Mutating a nanobody against a Gigaspora margarita beta-lactamase

The surface this nanobody covers is mostly helical and largely nonpolar, with exposed aromatic rings, a run of alanines and a few polar side chains. It belongs to a beta-lactamase from Gigaspora margarita, and the sequence here may be just one domain of that protein. Nothing is measured: the structures are computed, and each effect on binding is a judgment drawn from the modelled interface.

Target: MIAKDVKGLETYILFIEGATKAAAEDAFKNKNKLQNNELKNVYKIFDALSKSQFSFVKEIGNFYKGCFYHHSIGEYKKDKKKAIECFKIAANKDLTTKATTAKQQLTELKVPIENKIILYY

Starting nanobody: QVQLQESGGGLVQAGGSLRLSCVASGRTVSNDVMVWFRQAPGKERKFVAAIWRTRTAYAESVKGRFTISRDNAKNTVHLQMNSLKPEDTAVYYCHSFVLLTFQHYWGKGTQVTVSS

Folding the sequences together gives this model.
Amino acid sequence: MIAKDVKGLETYILFIEGATKAAAEDAFKNKNKLQNNELKNVYKIFDALSKSQFSFVKEIGNFYKGCFYHHSIGEYKKDKKKAIECFKIAANKDLTTKATTAKQQLTELKVPIENKIILYY
Amino acid sequence: QVQLQESGGGLVQAGGSLRLSCVASGRTVSNDVMVWFRQAPGKERKFVAAIWRTRTAYAESVKGRFTISRDNAKNTVHLQMNSLKPEDTAVYYCHSFVLLTFQHYWGKGTQVTVSS
């Protein structure tokens, strides 16, 4: 659920989540310039987002986790099975442009994309 | 070693203004989330305001009265505090959060006392 009556704390948490997501996306675009500890923390950010109760946040997190396993980024060894699992979750609901990109990655990995009834939320 | 040093606190009458500053040394904080927290005696530390790049956020209790800003050339963050009330009395802490390393830095705080 979105806001509770914990006013200041909730505002701070939402601000941090937004900044963290934006910074992680920017860092991923420039991943070749990052140190290993920064790459590890970028992965941890997306891993946390992939577990969000908010479906569009979960979609973004799973897309980027998939990228870490698909491209063997940092200390995260290439793992085709994990990449496919992440991209399938990211492609499931078409809530963000990352769902479209995840479908493209599944096609490049020669994984059939089944037609599905999109679940709401 | 990273240090955050707050200044600008003091005693002021209700309705008055104060400007807090937080000067960082030991690292450039221009890409950090910079935050002001405050803590009244016997109470938990509470969020006041945050800034990251061009984005800002404020606790509802200070919205419209407080303004957070940064001066990256001086590695400094400010909190302009207007229309002060006795309930604004607290120790104000500067906080730096490094997004990609999850590191937190805290200042030692500066006392703000608002008399009625």

Numbering is sequential along each chain, with no antibody scheme applied. At the start, the binder's V35, F37 and F47 lie against target Y12, while its V33 and much of CDR2 gather around target F15. CDR3 runs across target I16, A19, T20, A23 and A27 and reaches N41 and I45. Each candidate is made from the incumbent, meaning the best design so far, and compared with it.

1. The first mutation is R to P at position 53, in CDR2, where the arginine forms a salt bridge with target D26. In this variant, predicted recognition of the target is far poorer than in the incumbent, which stays. No reliable bound arrangement emerges. The salt bridge is necessarily gone, but proline also restricts the backbone and lacks an amide hydrogen, so a distorted loop is a plausible cause.

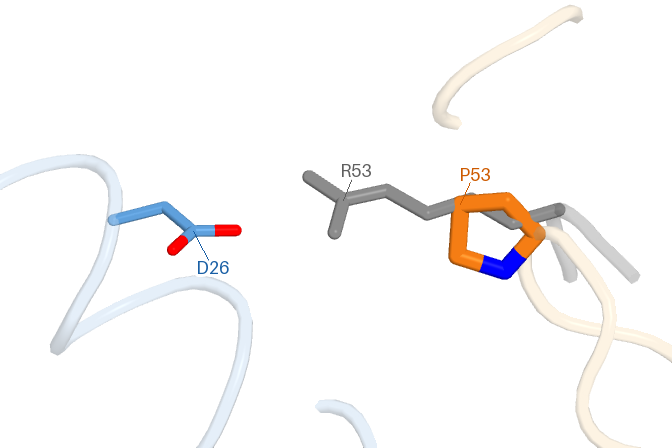
R to P at position 53 near target D26, with the old side chain in gray, the new one in orange and target residues in blue. Each close-up shows one of several predicted models, with close polar atoms joined by dashes; the discussion ignores those that don't recur across predictions.

2. Next is L to I at position 99, a CDR3 residue resting on target A19, T20 and A23. The mutant should bind the target more avidly than the incumbent, and it takes over. Isoleucine touches the same residues, so the contacts alone don't explain the gain. Branching closer to the backbone may fit this shallow patch more snugly or steady the loop.

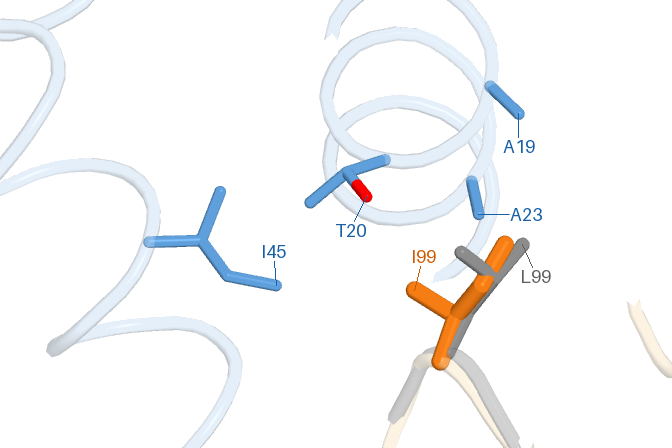
L to I at position 99, with target A19, T20, A23 and I45.

3. This candidate combines A to Y at position 50 with R to E at position 55. Both original CDR2 residues touch target F15. It is predicted to be a far worse binder than the incumbent and is dropped. The model finds no convincing way to dock it. A large ring replacing a methyl group could crowd F15, but with a charge reversal alongside, this candidate cannot assign the blame.

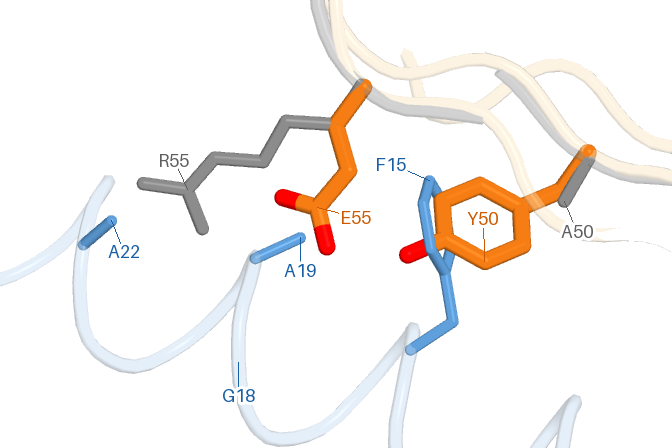
A to Y at position 50 and R to E at position 55, laid onto the earlier design's pose, with target F15, G18, A19 and A22.

4. Now take W to I at position 52, where the CDR2 tryptophan spreads over target F15, A19, A22 and A23. Here's the takeaway: predicted binding deteriorates sharply, and the tryptophan stays. Isoleucine reaches only F15 and A19. Elsewhere, binder R53 loses its salt bridge and binder R55 leaves F15. A branched aliphatic group is probably a poor substitute for a flat ring against this helix.

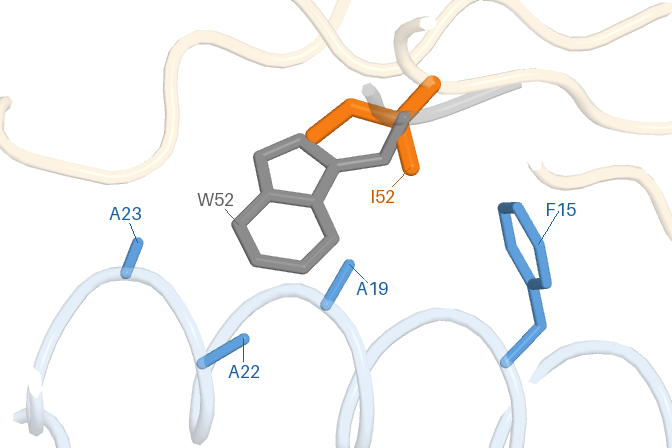
W to I at position 52, with target F15, A19, A22 and A23.

5. The mutation here is R to S at position 55, whose arginine leans on target F15. Modelled recognition is about equal to that of the incumbent, so nothing is carried forward. Serine still touches F15, which suggests that the contact needs neither a long side chain nor a positive charge.

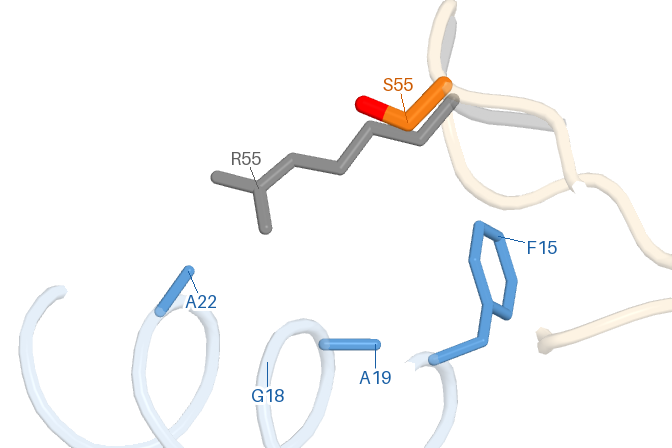
R to S at position 55, with target F15, G18, A19 and A22.

6. Try W to N at position 52, again replacing the ring that covers target F15, A19, A22 and A23. This mutant should bind far less avidly than the incumbent and is set aside. Asparagine keeps only F15 and A19, while binder F47 loses target G8 and binder E44 picks up target M1. A small polar amide presumably offers too little nonpolar surface to replace the ring.

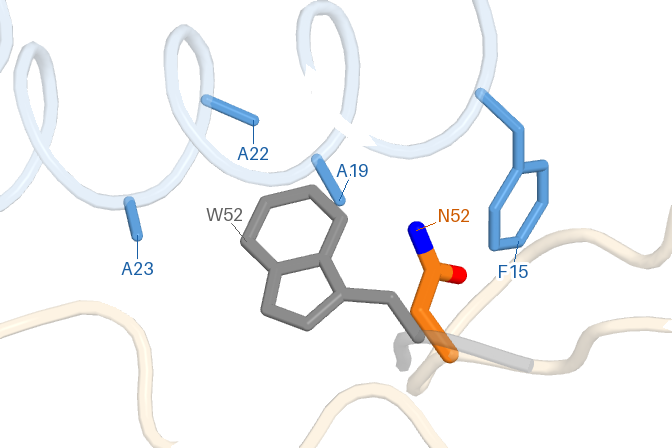
W to N at position 52, with target F15, A19, A22 and A23.

7. Next comes T to L at position 56, a CDR2 residue that only grazes target F15. The variant is expected to be about as good a binder as the incumbent, which keeps its place. Leucine is just as peripheral, so its extra hydrophobic surface apparently has little to rest on.

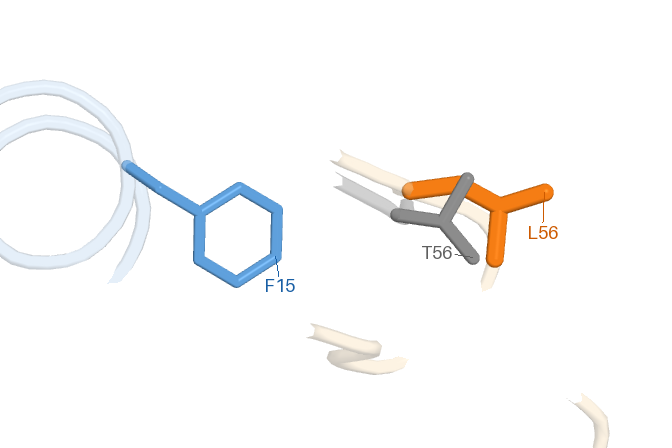
T to L at position 56, with target F15.

8. This candidate has R to D at position 55, putting an acid where arginine meets target F15. The takeaway is that predicted binding holds steady, and the incumbent remains. Aspartate keeps the F15 contact. Since a negative charge is tolerated here, the tyrosine at position 50 becomes the likelier culprit in candidate 3.

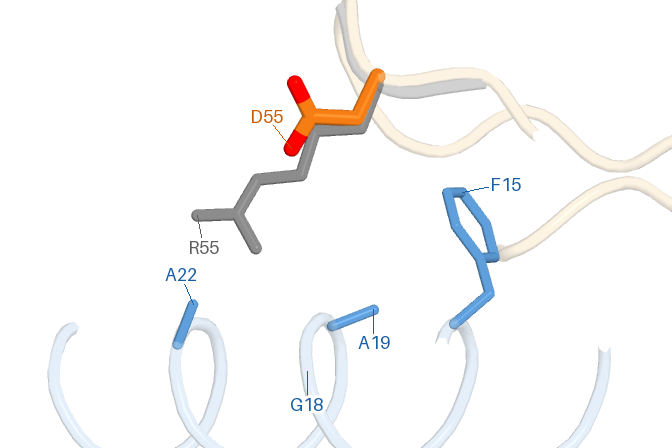
R to D at position 55, with target F15, G18, A19 and A22.

9. Two mutations come together: R to Q at position 55, beside target F15, and F to M at position 97, where CDR3 presses on target I16. Predicted recognition roughly matches the incumbent's, and neither is kept. Both new residues retain those partners, but the binder shifts. Its L100 trades target A27 and a backbone hydrogen bond to N41 for A23, A24 and I45, and its F102 leaves N41. The gains may offset the losses, with long, flexible methionine a passable stand-in for the ring.

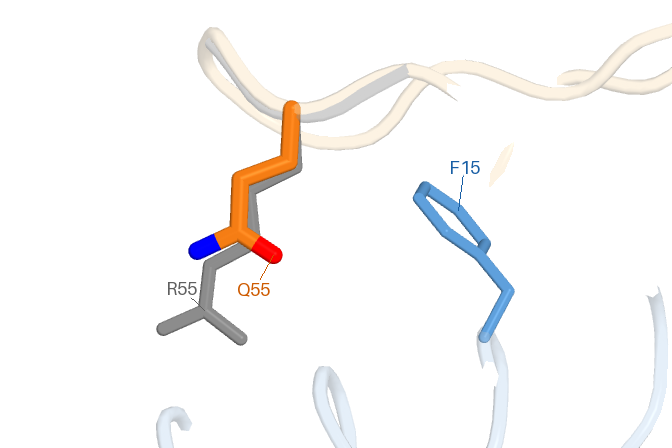
R to Q at position 55, with target F15 and the old binder laid onto the new pose.

10. Consider I to L at position 51, a CDR2 residue with only marginal contact with target F15. The mutant should bind much as the incumbent does, so isoleucine stays. Leucine also just brushes F15, and the swap probably changes little that the target encounters.

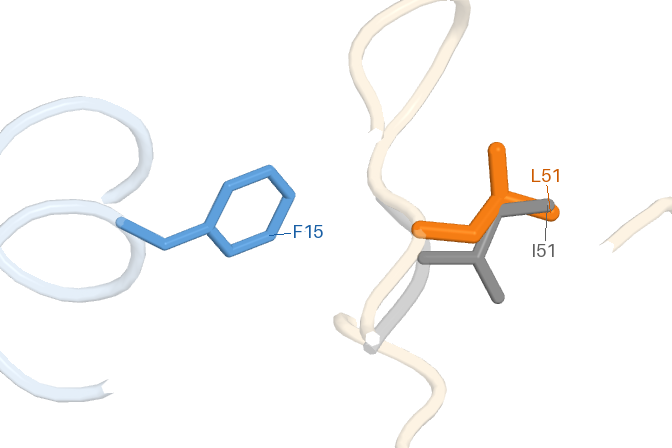
I to L at position 51, with target F15.

11. This one pairs I to T at position 51, on the fringe of target F15, with W to F at position 52, which covers F15, A19, A22 and A23. It is computed to be about as good a binder as the incumbent and is not adopted. Threonine stays marginal, and phenylalanine touches only F15 and A19. Isoleucine and asparagine at position 52 keep those same partners yet fare far worse. The aromatic ring therefore seems to matter more than reaching A22 and A23, though a contribution from the threonine can't be excluded.

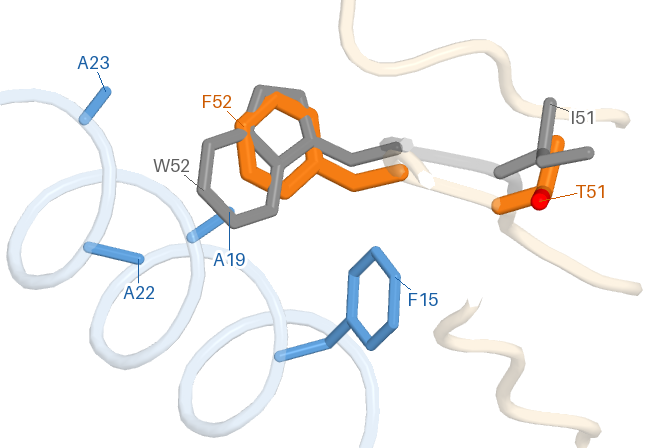
I to T at position 51 and W to F at position 52, with target F15, A19, A22 and A23.

12. Here is A to F at position 50, where the alanine's methyl group meets target F15. The upshot is that predicted binding deteriorates severely, and alanine is retained. No dependable complex is found. With no second mutation involved, this supports the idea that a ring, even a purely hydrophobic one, overfills the space beside F15.

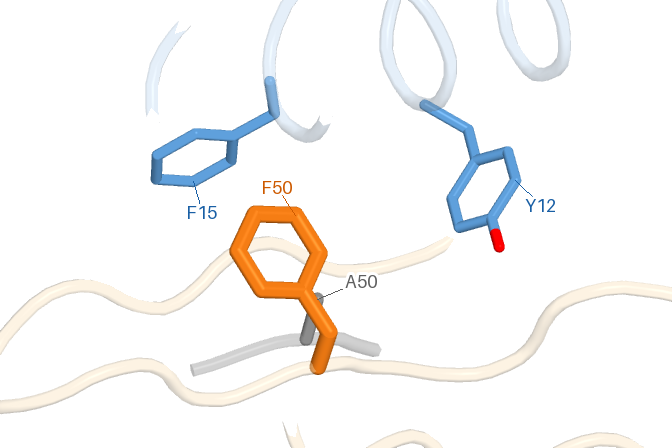
A to F at position 50, with target Y12 and F15.

13. This candidate makes I to L at position 99 and L to A at position 100. The isoleucine sits on target A19, T20 and A23, while the leucine touches A27 and hydrogen bonds to N41 through its backbone. Predicted recognition is poorer than in the incumbent, so both are discarded. L99 misses A23, and A100 merely skims target I45 and A48. Binder F102 loses N41 and K44, while binder E44 gains target K4 and the F47 backbone hydrogen bonds to target D5. CDR3 appears to loosen, but undoing candidate 2 could account for the drop, so the alanine's share is uncertain.

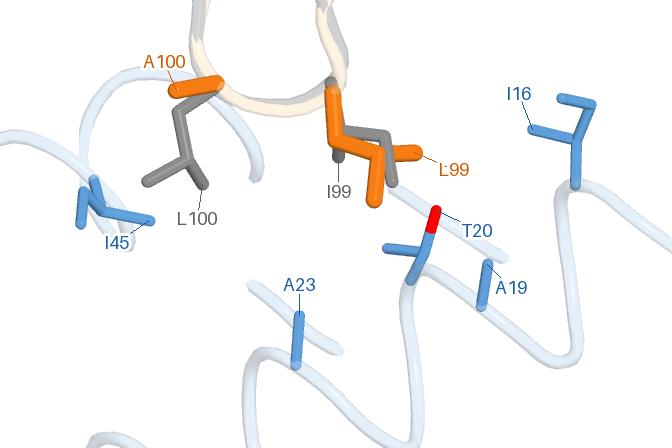
I to L at position 99 and L to A at position 100, with target I16, A19, T20, A23 and I45 and the old binder laid onto the new pose.

14. Next is A to K at position 50, again at the methyl group touching target F15. The mutant should bind far less avidly than the incumbent, which stands. Once more, the model settles on no trustworthy placement. Burying a charge may add to the cost, but what lysine, phenylalanine and tyrosine share is size, making crowding the simplest explanation.

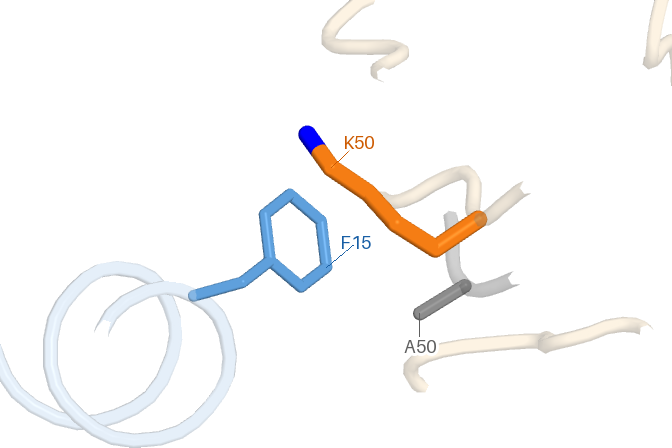
A to K at position 50, with target F15.

15. Here R to Y at position 53 joins F to L at position 102. The arginine pairs with target D26, and the CDR3 phenylalanine lies against target N41, K44 and I45. This variant is predicted to be a better binder and becomes the incumbent, carrying both mutations. Y53 has no lasting target contact, L102 keeps its predecessor's partners, and binder F97 and L100 gain target T20 and A23, respectively. The smaller leucine may let CDR3 settle closer, though neither mutation is tested alone. The salt bridge looks dispensable, which points toward a backbone problem in candidate 1.

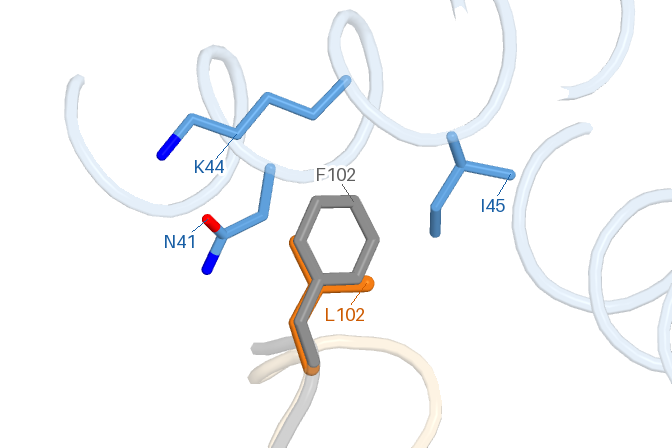
F to L at position 102, with target N41, K44 and I45.

16. Now comes L to I at position 102, where leucine contacts target N41, K44 and I45. In short, predicted binding holds steady, and leucine stays. Isoleucine keeps K44 and I45 but misses N41, and binder F97 slips off target T20. Those lost contacts seem to count for little individually, provided a nonpolar side chain still covers this spot.

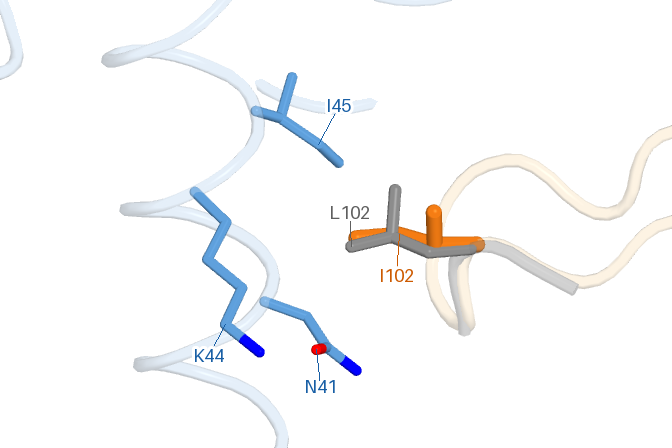
L to I at position 102, with target N41, K44 and I45.

17. This candidate carries F to V at position 97, replacing the ring on target I16 and T20. Predicted recognition is far poorer than in the incumbent, and phenylalanine is kept. Valine touches only I16. Binder L100 loses A27 and its hydrogen bond to N41, and binder L102 loses K44, although binder H95 now contacts and hydrogen bonds to target Y12. Since methionine is tolerated in candidate 9, valine is probably too short, or too branched, to hold CDR3 in place.

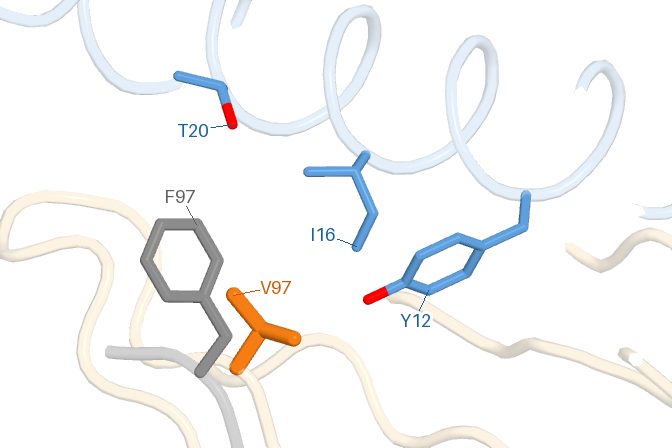
F to V at position 97, with target Y12, I16 and T20.

The best design overall is candidate 15, which differs from the start by R to Y at position 53, L to I at position 99 and F to L at position 102. It is predicted to bind far better than the starting nanobody, though confidence in its modelled interface is only moderate.

Final nanobody: QVQLQESGGGLVQAGGSLRLSCVASGRTVSNDVMVWFRQAPGKERKFVAAIWYTRTAYAESVKGRFTISRDNAKNTVHLQMNSLKPEDTAVYYCHSFVILTLQHYWGKGTQVTVSS

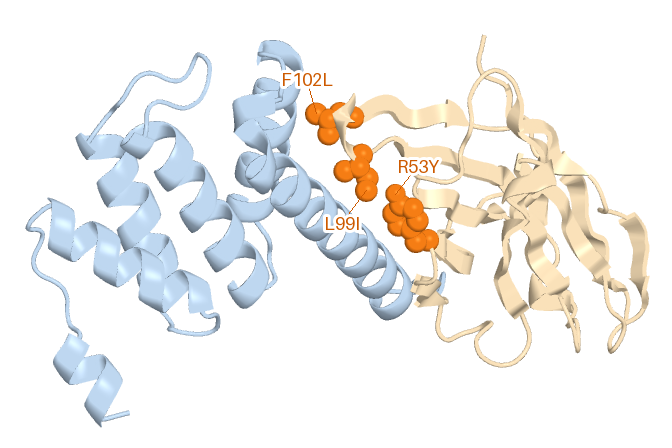
The whole final complex, with the target in pale blue, the binder in pale orange and the side chains that differ from the start as orange spheres.

So what does this target want? The predictions favor closely fitted nonpolar side chains along its helices. Around target F15, that means a small residue at binder position 50 and an aromatic ring at 52. Binder V33, V35, F37, F47 and A57 complete the cover over Y12 and F15, but are never varied here.

In CDR3, the predictions favor a long hydrophobic residue at 97 against target I16, and isoleucine over leucine at 99 against A19, T20 and A23. Leucine or isoleucine serves at 102 against K44 and I45. Leucine at 100, which contacts A23 and A27 and bonds to N41 through its backbone, is worth retaining, though the evidence is less direct.

Positions 51, 55 and 56 look permissive, and the salt bridge to target D26 appears optional. The things to avoid, by these predictions, are bulk at 50, losing the ring at 52, proline at 53 and a short, branched side chain at 97.